# Reading a minibinder's interface with a MaoC-like domain

The surface this binder covers includes the exposed edge of a β-strand, where backbone groups are free to pair, and the helices beside it, where hydrophobic side chains lie near charged ones. It belongs to a MaoC-like domain-containing protein from Actinomycetota.

Target sequence: MTTTSTPLTIGQQAPARTYGPLTRTDFVKYQGASGDFHPLHHDELFARDTGFPTVFSVGMLQAGLLVSFVTDWLGLANLRRFKVRFAEKVWPADTLTCAATVADIYEADDGRRIRIEMTCTRQTGEHALVGDAEFLLD

Starting minibinder, 69 residues: MDTFEFDADAGTATLVSGGKRYVFRVTLVDDDELDFDPIESDDDHLDPDAVVEASDDPDAEALYAAAHN

The two are predicted to dock like this:
Amino acid sequence: MTTTSTPLTIGQQAPARTYGPLTRTDFVKYQGASGDFHPLHHDELFARDTGFPTVFSVGMLQAGLLVSFVTDWLGLANLRRFKVRFAEKVWPADTLTCAATVADIYEADDGRRIRIEMTCTRQTGEHALVGDAEFLLD
Amino acid sequence: MDTFEFDADAGTATLVSGGKRYVFRVTLVDDDELDFDPIESDDDHLDPDAVVEASDDPDAEALYAAAHN
């Protein structure tokens, strides 16, 4: 008897992936790669003078982790839409868990599409990112 | 509310951050890399040349990570 993979179904989840713990060095590495040199992400005195307890991550850092997670699952070439809301900030020592769930499978003008709902969640249970994406299936 | 949205049908990406909106033209390169060219910005200090340089970094690295995964 041959075992085959289950086709994608509504409610199916990608295997979650955890990143981190993230460090201040990780924030600085992302700033160098992205060109976003805002001092809130590396300058402790500036961050505290501005009213934050410490420096925090660039939002697109965790957006990059999440888009990488879902495109590993469903394929970058199939990606048609990716949208996230930047919710809670990401702090030094945070561990981020990326998760995604099939929310819909439907016919579109370019073939069958899958819509997924996805999150990037801090070890505290707080969502750093909440969003959805659409991929081609065919 | 701060958001990021990529739309392959429109060929664009939009970042809303700090009350400012940034729009990029997105092109797929080498089947696994996205290139971002700025086309709109609310930042009143942006030089067109400076916007091109800045936009090549912040959103491209996040989506380049996706392109290689």

All structures and binding effects here are computed, not measured. Each step mutates the best design so far and is compared with it. Mutated residues belong to the binder, and the residues they touch belong to the target.

## 1. F6Y and L46F

Phe6, on the binder's first strand, packs against the target's Leu79 and Phe82 and pairs with the Phe82 backbone. Leu46, in a loop, has no stable contact. Do these mutations help or hurt?

They help predicted binding, and both are kept. The binder shifts, but Tyr6 preserves the old contacts and Phe46 makes no lasting ones, so the contacts don't explain the gain.

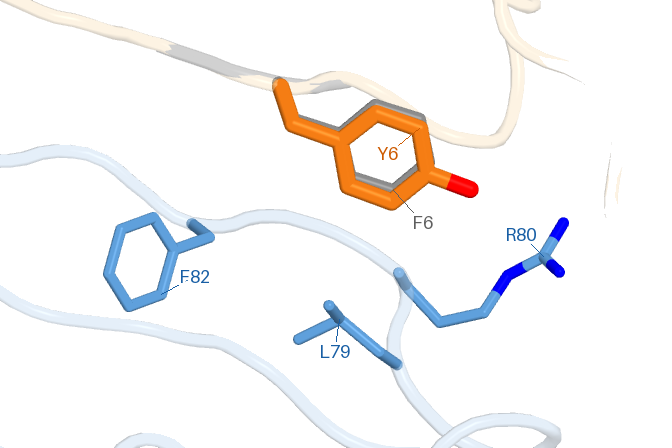
F6Y near the target's Leu79, Arg80 and Phe82, with the old side chain gray, the new one orange and target residues blue. The close-ups each come from a single predicted structure, whose polar contacts are dashed; the description keeps to bonds found in a majority of the models.

## 2. A67G

Ala67, in the binder's helix, rests on the target's Lys29. Does glycine enhance affinity, reduce it or leave it alone?

The prediction is roughly neutral, and alanine stays. The binder shifts and Gly67 only grazes Asp36, suggesting that the Lys29 contact contributes little.

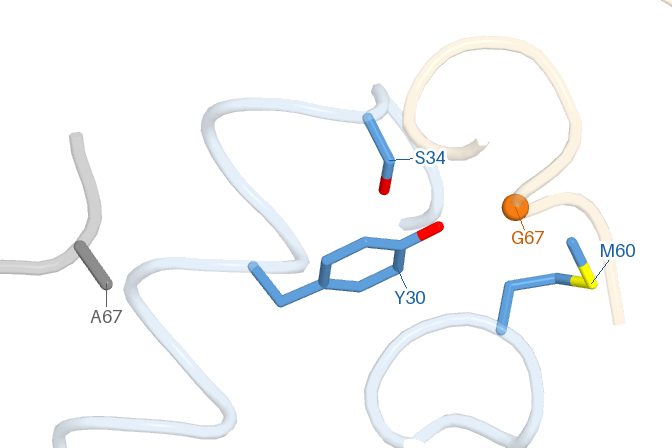
A67G with the target's Tyr30, Ser34 and Met60, the old binder overlaid on the new pose.

## 3. E5M, L28M and E61V

Glu5 forms salt bridges with the target's Arg81 and Lys83. Leu28, on the third strand, packs against Leu76 and Ala77, while helical Glu61 has no stable contact. If only better binders make the budget, does this variant qualify?

It doesn't; predicted binding goes down. Met5 still touches Lys83 but cannot form salt bridges, Met28 keeps only Leu76, and Val61 makes no contact. As the pose shifts, the binder's Leu63 also leaves the target's Tyr30. The lost charge pairing is one plausible cause.

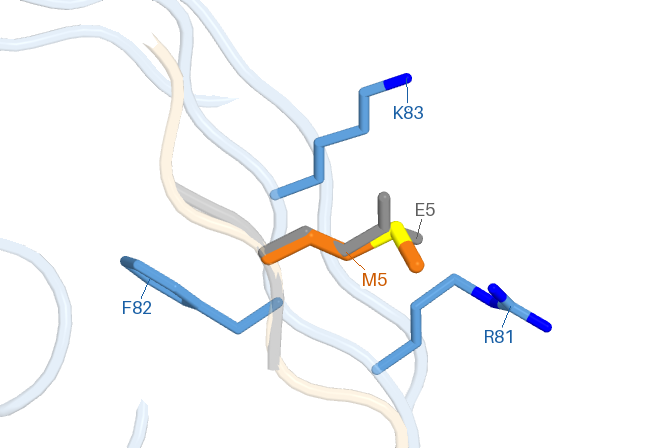
E5M beside the target's Arg81, Phe82 and Lys83.

## 4. D59S

Asp59, in a loop, brushes the target's Gly64 and Ser68. Is serine worth pursuing?

Yes, it is predicted to bind better, and it is carried forward. Ser59 has no lasting contact, so the benefit may come from removing a charge that had no partner.

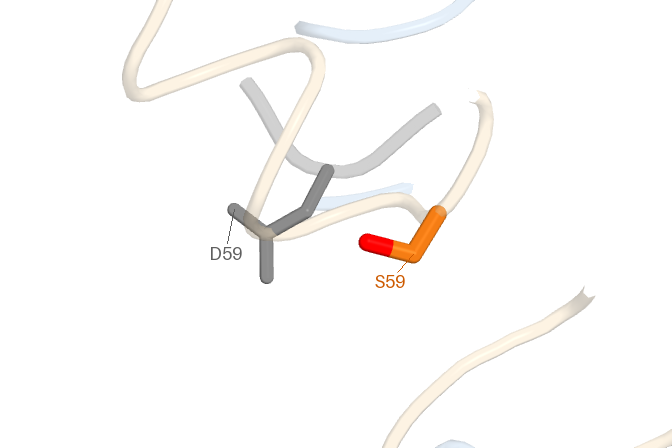
D59S, with the old binder overlaid on the new pose and no target residue close enough to draw.

## 5. A8P, L28V and D56E

Ala8, in a loop, packs against the target's Arg80 and shares a backbone hydrogen bond with it. Leu28 sits on Leu76 and Ala77, and loop residue Asp56 grazes Ala33. Do the replacements help or hurt?

They hurt predicted binding badly, leaving no reliable pose to inspect. Proline lacks a backbone NH and could disrupt the pairing with Arg80, but it isn't tested alone.

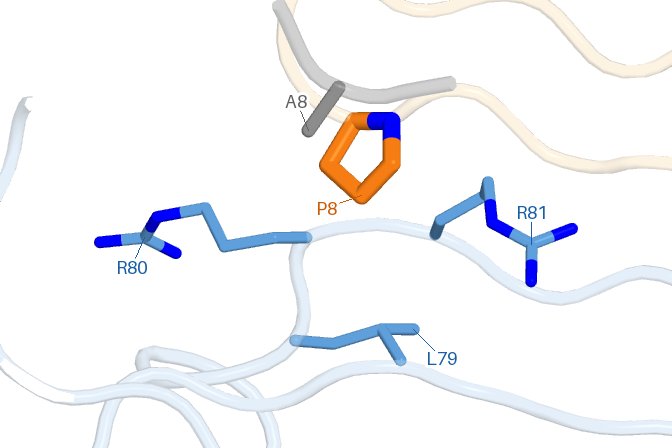
A8P near the target's Leu79, Arg80 and Arg81.

## 6. H68D

His68, near the end of the binder's helix, lies against the target's Tyr19. Is aspartate affinity-enhancing, affinity-reducing or neutral?

It is about neutral in the prediction and is not adopted. The binder shifts and Asp68 has no stable partner, so the histidine contact seems dispensable.

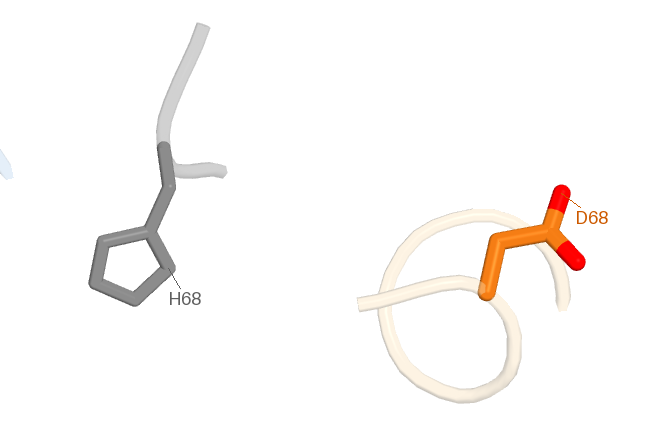
H68D, with the old binder overlaid on the new pose and no target residue within drawing range.

## 7. E5Y and E33M

Glu5 pairs with the target's Arg81 and Lys83, while Glu33, on the fourth strand, just reaches Leu76. Does this variant earn a place on a budget reserved for gains?

It doesn't; modelled binding falls. The binder takes a different pose, with Tyr5 on Ser34 and Met33 on Lys83 and Val84. Losing the acid at position 5 may remove something that holds the strand in place.

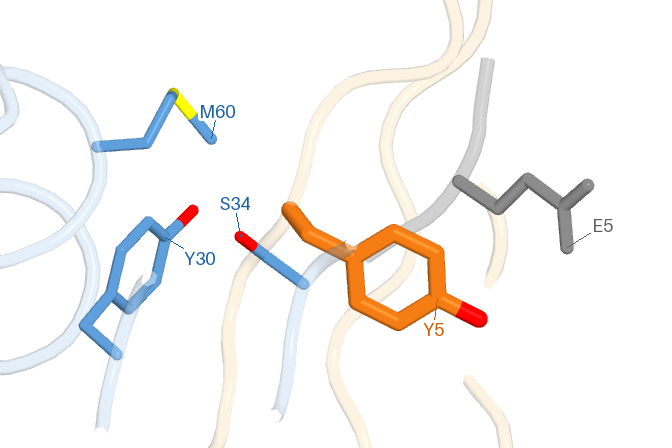
E5Y with the target's Tyr30, Ser34 and Met60, the old binder overlaid on the new pose.

## 8. D35V

Asp35, on the fourth strand, has no regular contact with the target. Is valine worth pursuing here?

Not on this design, where it is predicted to bind worse. The pose shifts and Val35 makes no contact either, leaving the loss unexplained.

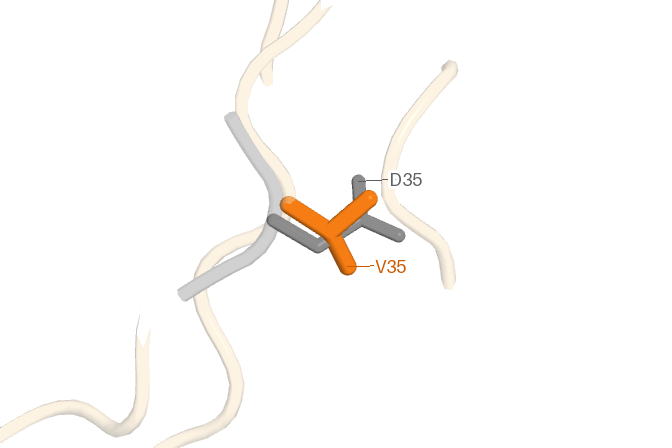
D35V, with no target residue near enough to show.

## 9. Y6V, L28K and D32Y

Tyr6 packs against the target's Leu79 and pairs with the Phe82 backbone. Leu28 covers Leu76 and Ala77, and Asp32, on the fourth strand, skims Leu76. Do these mutations help or hurt?

They hurt, with a large predicted loss. In a shifted pose, Val6 keeps the backbone bond but loses Leu79, Lys28 only grazes Ala77, and Tyr32 hardly reaches Leu76. A shorter side chain and a charged one probably both suit this hydrophobic patch poorly.

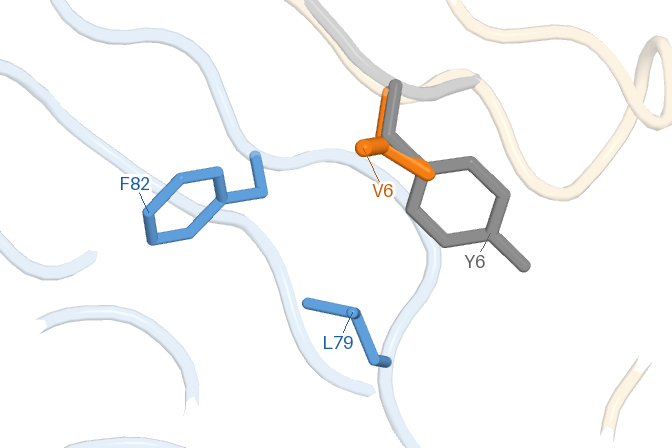
Y6V beside the target's Leu79 and Phe82.

## 10. Y22R, D35V and E53R

Tyr22, Asp35 and Glu53 sit on the third, fourth and fifth strands, none in steady contact with the target. Together, do the mutations raise affinity, lower it or leave it unchanged?

They raise predicted affinity greatly, and all three are kept. The new side chains make no lasting contacts, but the binder shifts. Its His45 gains a backbone bond with the target's Phe37 and packs against His38, and its Phe46 meets Asp36, while its Thr3 leaves Arg85.

Making this acidic binder less negative may ease its approach to that loop. D35V was unfavorable alone, so either its effect depends on context or the arginines outweigh it.

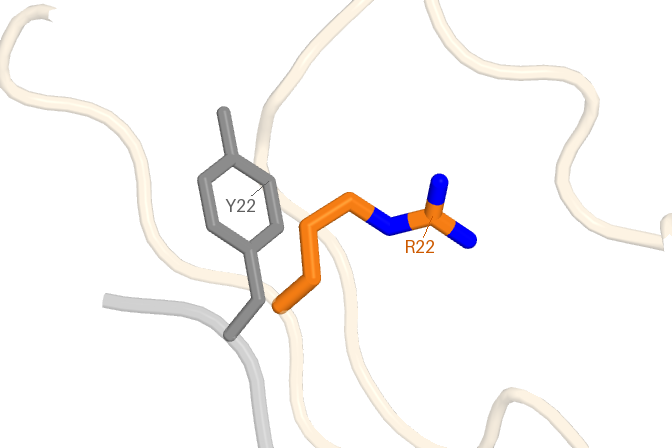
Y22R, with no target residue close enough to draw.

## 11. L15F, D47N and Y64F

Leu15, on the second strand, packs against the target's Met60 and Phe86. Loop residue Asp47 bonds to the Gly35 backbone and touches Gly35 and Phe37. Helical Tyr64 lies on Asp26, Lys29 and Tyr30. With room only for improvements, does this variant qualify?

It doesn't; predicted binding drops sharply. Phe15 keeps its partners and Asn47 its backbone bond, but Phe64 moves to Met60 and Val67. The shifted binder also loses contacts at its Phe46, Ser55 and Asp56. Tyrosine's hydroxyl may suit the original, more polar site, though Y64F isn't isolated.

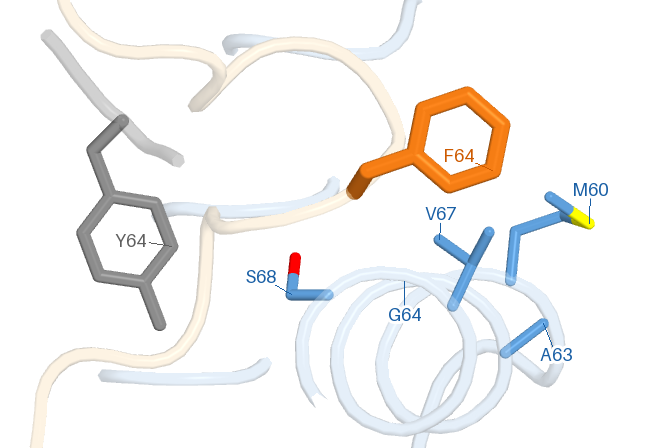
Y64F near the target's Met60, Gly64 and Val67, the old binder overlaid on the new pose.

## 12. F4Y, D31E and P58D

Phe4, on the first strand, nestles among the target's Met60, Phe82 and Phe86 and pairs with the Val84 backbone. In the loops, Asp31 touches Ala77, while Pro58 packs against Arg17 and Asp72 and hydrogen-bonds through its backbone to Arg17 and Tyr19. Is this combination worth pursuing?

No, it is expected to bind far worse. Tyr4 retains its contacts, but Glu31 only brushes Ala77 and Asp58 loses every partner. The binder's Ser55 lets go of Ser68, and its Asp56 leaves Thr71 and sits near the like-charged Asp72. Proline's rigidity may be what organizes this loop.

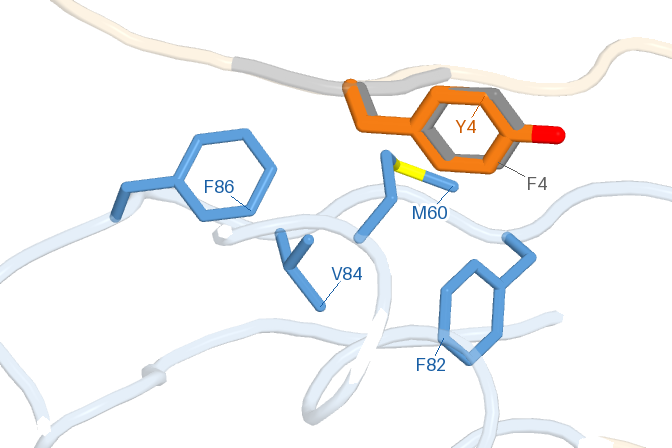
F4Y among the target's Met60, Phe82, Val84 and Phe86.

## 13. L28F and P58E

Leu28 rests on the target's Leu76 and Ala77, and Pro58 engages Arg17, Tyr19 and Asp72. Do the substitutions help or hurt?

They hurt predicted binding severely. Phe28 keeps both partners, although the binder's Tyr6 and Asp31 lose packing. Glu58 makes no stable contact, Ser55 again releases the target's Ser68, and Asp56 nears its Asp72. The repeated pattern points toward the missing proline.

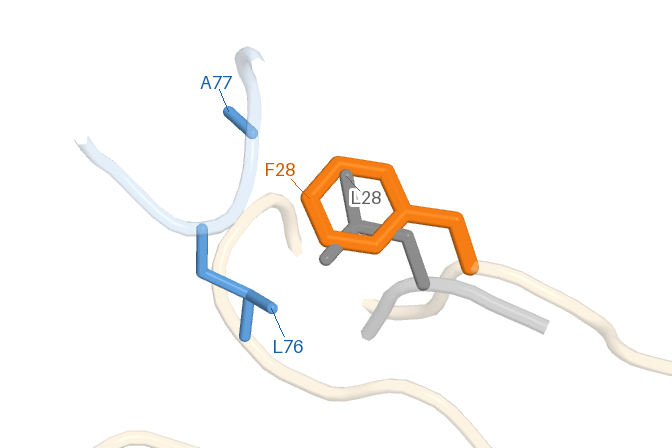
L28F against the target's Leu76 and Ala77.

## 14. D2G

Asp2, on the first strand, packs against the target's Phe86 and pairs with its backbone. Does glycine strengthen binding, weaken it or neither?

It weakens predicted binding, so aspartate stays. The backbone bond survives, but the packing goes, as does the packing of the binder's Pro58 on Arg17. Glycine probably leaves the strand's end looser and Phe86 less covered.

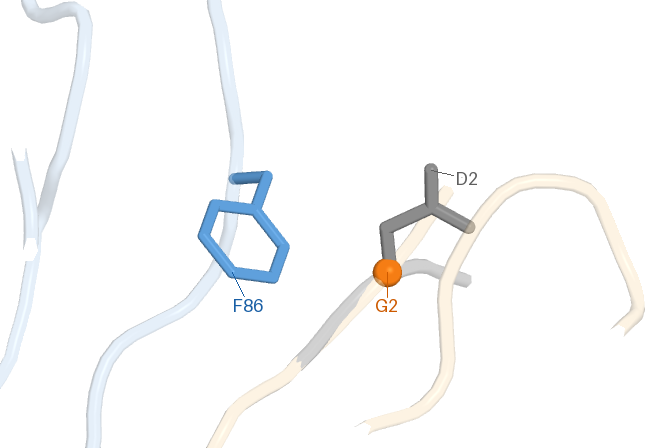
D2G next to the target's Phe86.

## 15. L15I and A67S

Leu15 spans the target's Met60 and Phe86, and Ala67 now rests on Ala33. Would this variant make a shortlist limited to better binders?

It wouldn't; computed binding declines. Ile15 reaches only Met60, and Ser67 grazes Asp26 and Lys29. The binder's Phe4 gains packing on Val84, but its Ser55 and Pro58 lose contacts. Isoleucine branches nearer the backbone and may fit less well, though serine could share the blame.

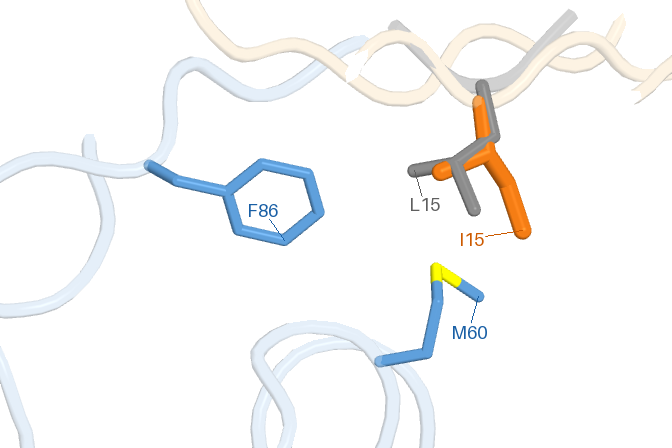
L15I beside the target's Met60 and Phe86.

## 16. F46S

Phe46 packs against Asp36 in the target's loop. Is serine worth pursuing?

No, it is predicted to bind much worse. Ser46 has no steady partner, and as the binder shifts, its His45 loses Phe37 and His38 and its Asp47 loses the backbone bond to Gly35. The large ring appears to brace the whole loop against the target.

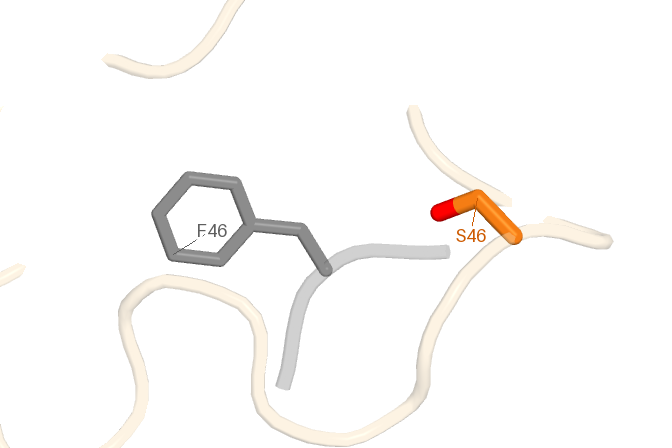
F46S, with the old binder overlaid on the new pose and no target residue close enough to show.

## 17. F4V

Phe4 fills the space among the target's Met60, Phe82 and Phe86 and bonds to the Val84 backbone. Does valine help or hurt?

It hurts predicted binding greatly. Val4 keeps the backbone bond, Met60 and Phe86, but misses Phe82. The binder's Asp56 and Leu63 lose packing too, and a regained salt bridge from its Glu5 to Lys83 doesn't compensate. Valine is probably too small for this pocket.

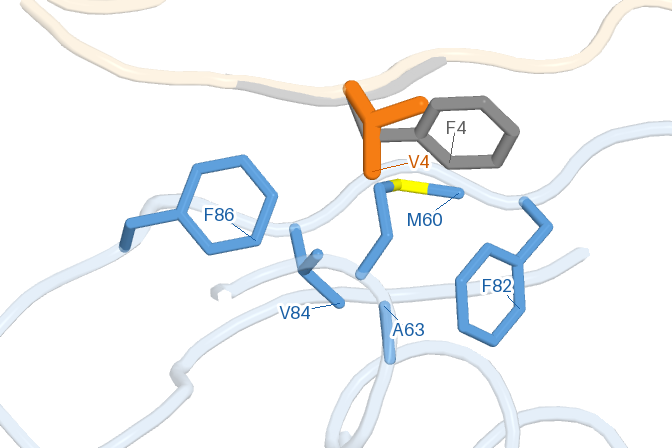
F4V among the target's Met60, Phe82, Val84 and Phe86.

## 18. F4Y, P58M and Y64F

Phe4 occupies that same pocket, Pro58 holds the target's Arg17, Tyr19 and Asp72, and Tyr64 lies on Asp26, Lys29 and Tyr30. Is this variant's affinity higher, lower or unchanged?

It is far lower in the prediction. Tyr4 keeps its contacts, but Met58 and Phe64 have no stable ones, and the binder's Ser55 again loses Ser68. Methionine is uncharged, so added negative charge is unlikely to be the whole story at position 58. Tyr4's hydroxyl could also be costly in a hydrophobic pocket.

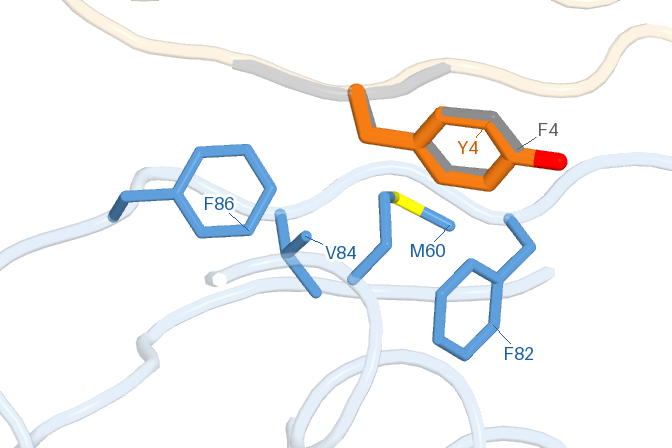
F4Y with the target's Met60, Phe82, Val84 and Phe86.

## 19. E5K and S55R

Glu5 forms a salt bridge with the target's Arg81 and packs against Lys83. Ser55, on the fifth strand, makes a backbone hydrogen bond to Ser68. If the budget covers only gains, does this pair qualify?

It doesn't; predicted binding falls steeply. The binder adopts a different pose, with Lys5 on Ser34 and Arg55 without a partner. Repulsion between Lys5 and the target's Arg81 and Lys83 is a likely contributor, though S55R may matter too.

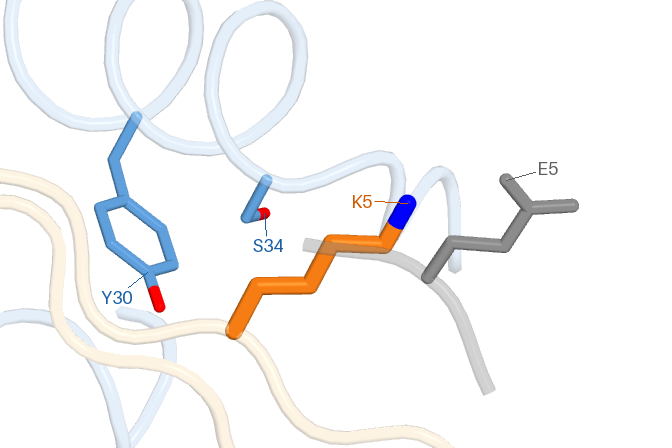
E5K near the target's Tyr30 and Ser34, the old binder overlaid on the new pose.

## What this target wants

The best design comes from step 10 and carries F6Y, Y22R, D35V, L46F, E53R and D59S. It has a confidently modelled interface and is predicted to bind far better than the start.

Final sequence: MDTFEYDADAGTATLVSGGKRRVFRVTLVDDDELVFDPIESDDDHFDPDAVVRASDDPSAEALYAAAHN

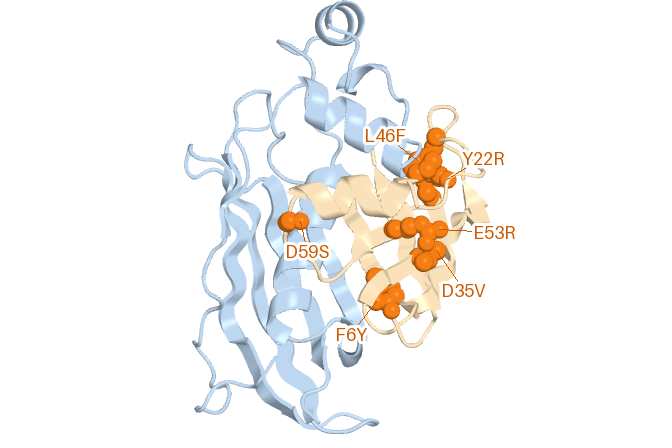
The final complex, with the target pale blue, the binder pale orange and side chains that differ from the start as orange spheres.

The predictions favor a binder whose residues 2, 4, 6 and 8 pair with the backbone of the target's Phe86, Val84, Phe82 and Arg80. Along that edge, they favor phenylalanine at 4, an aromatic ring at 6, and a side chain at 2 to cover Phe86. The binder's acidic Glu5 and Asp9 meet the target's arginines, while its Leu15 and Leu28 cover the hydrophobic patches at Met60 and Leu76.

Elsewhere, they favor a bulky Phe46 supporting the binder's loop against target residues 35 to 39, Pro58 beside the target's Arg17, and Tyr64 on its Asp26, Lys29 and Tyr30. The case for positions 5, 6, 15, 28, 58 and 64 rests on combined mutations and is less certain. The binder's Leu63 packs against the target's helices but is never varied.

The predictions argue against shrinking binder positions 2, 4 or 46, removing the acid at 5, or replacing the proline at 58. They tolerate A67G and H68D at the helix tip. Removing acids that lack a partner can be favorable, but the effect depends on the position and the accompanying mutations.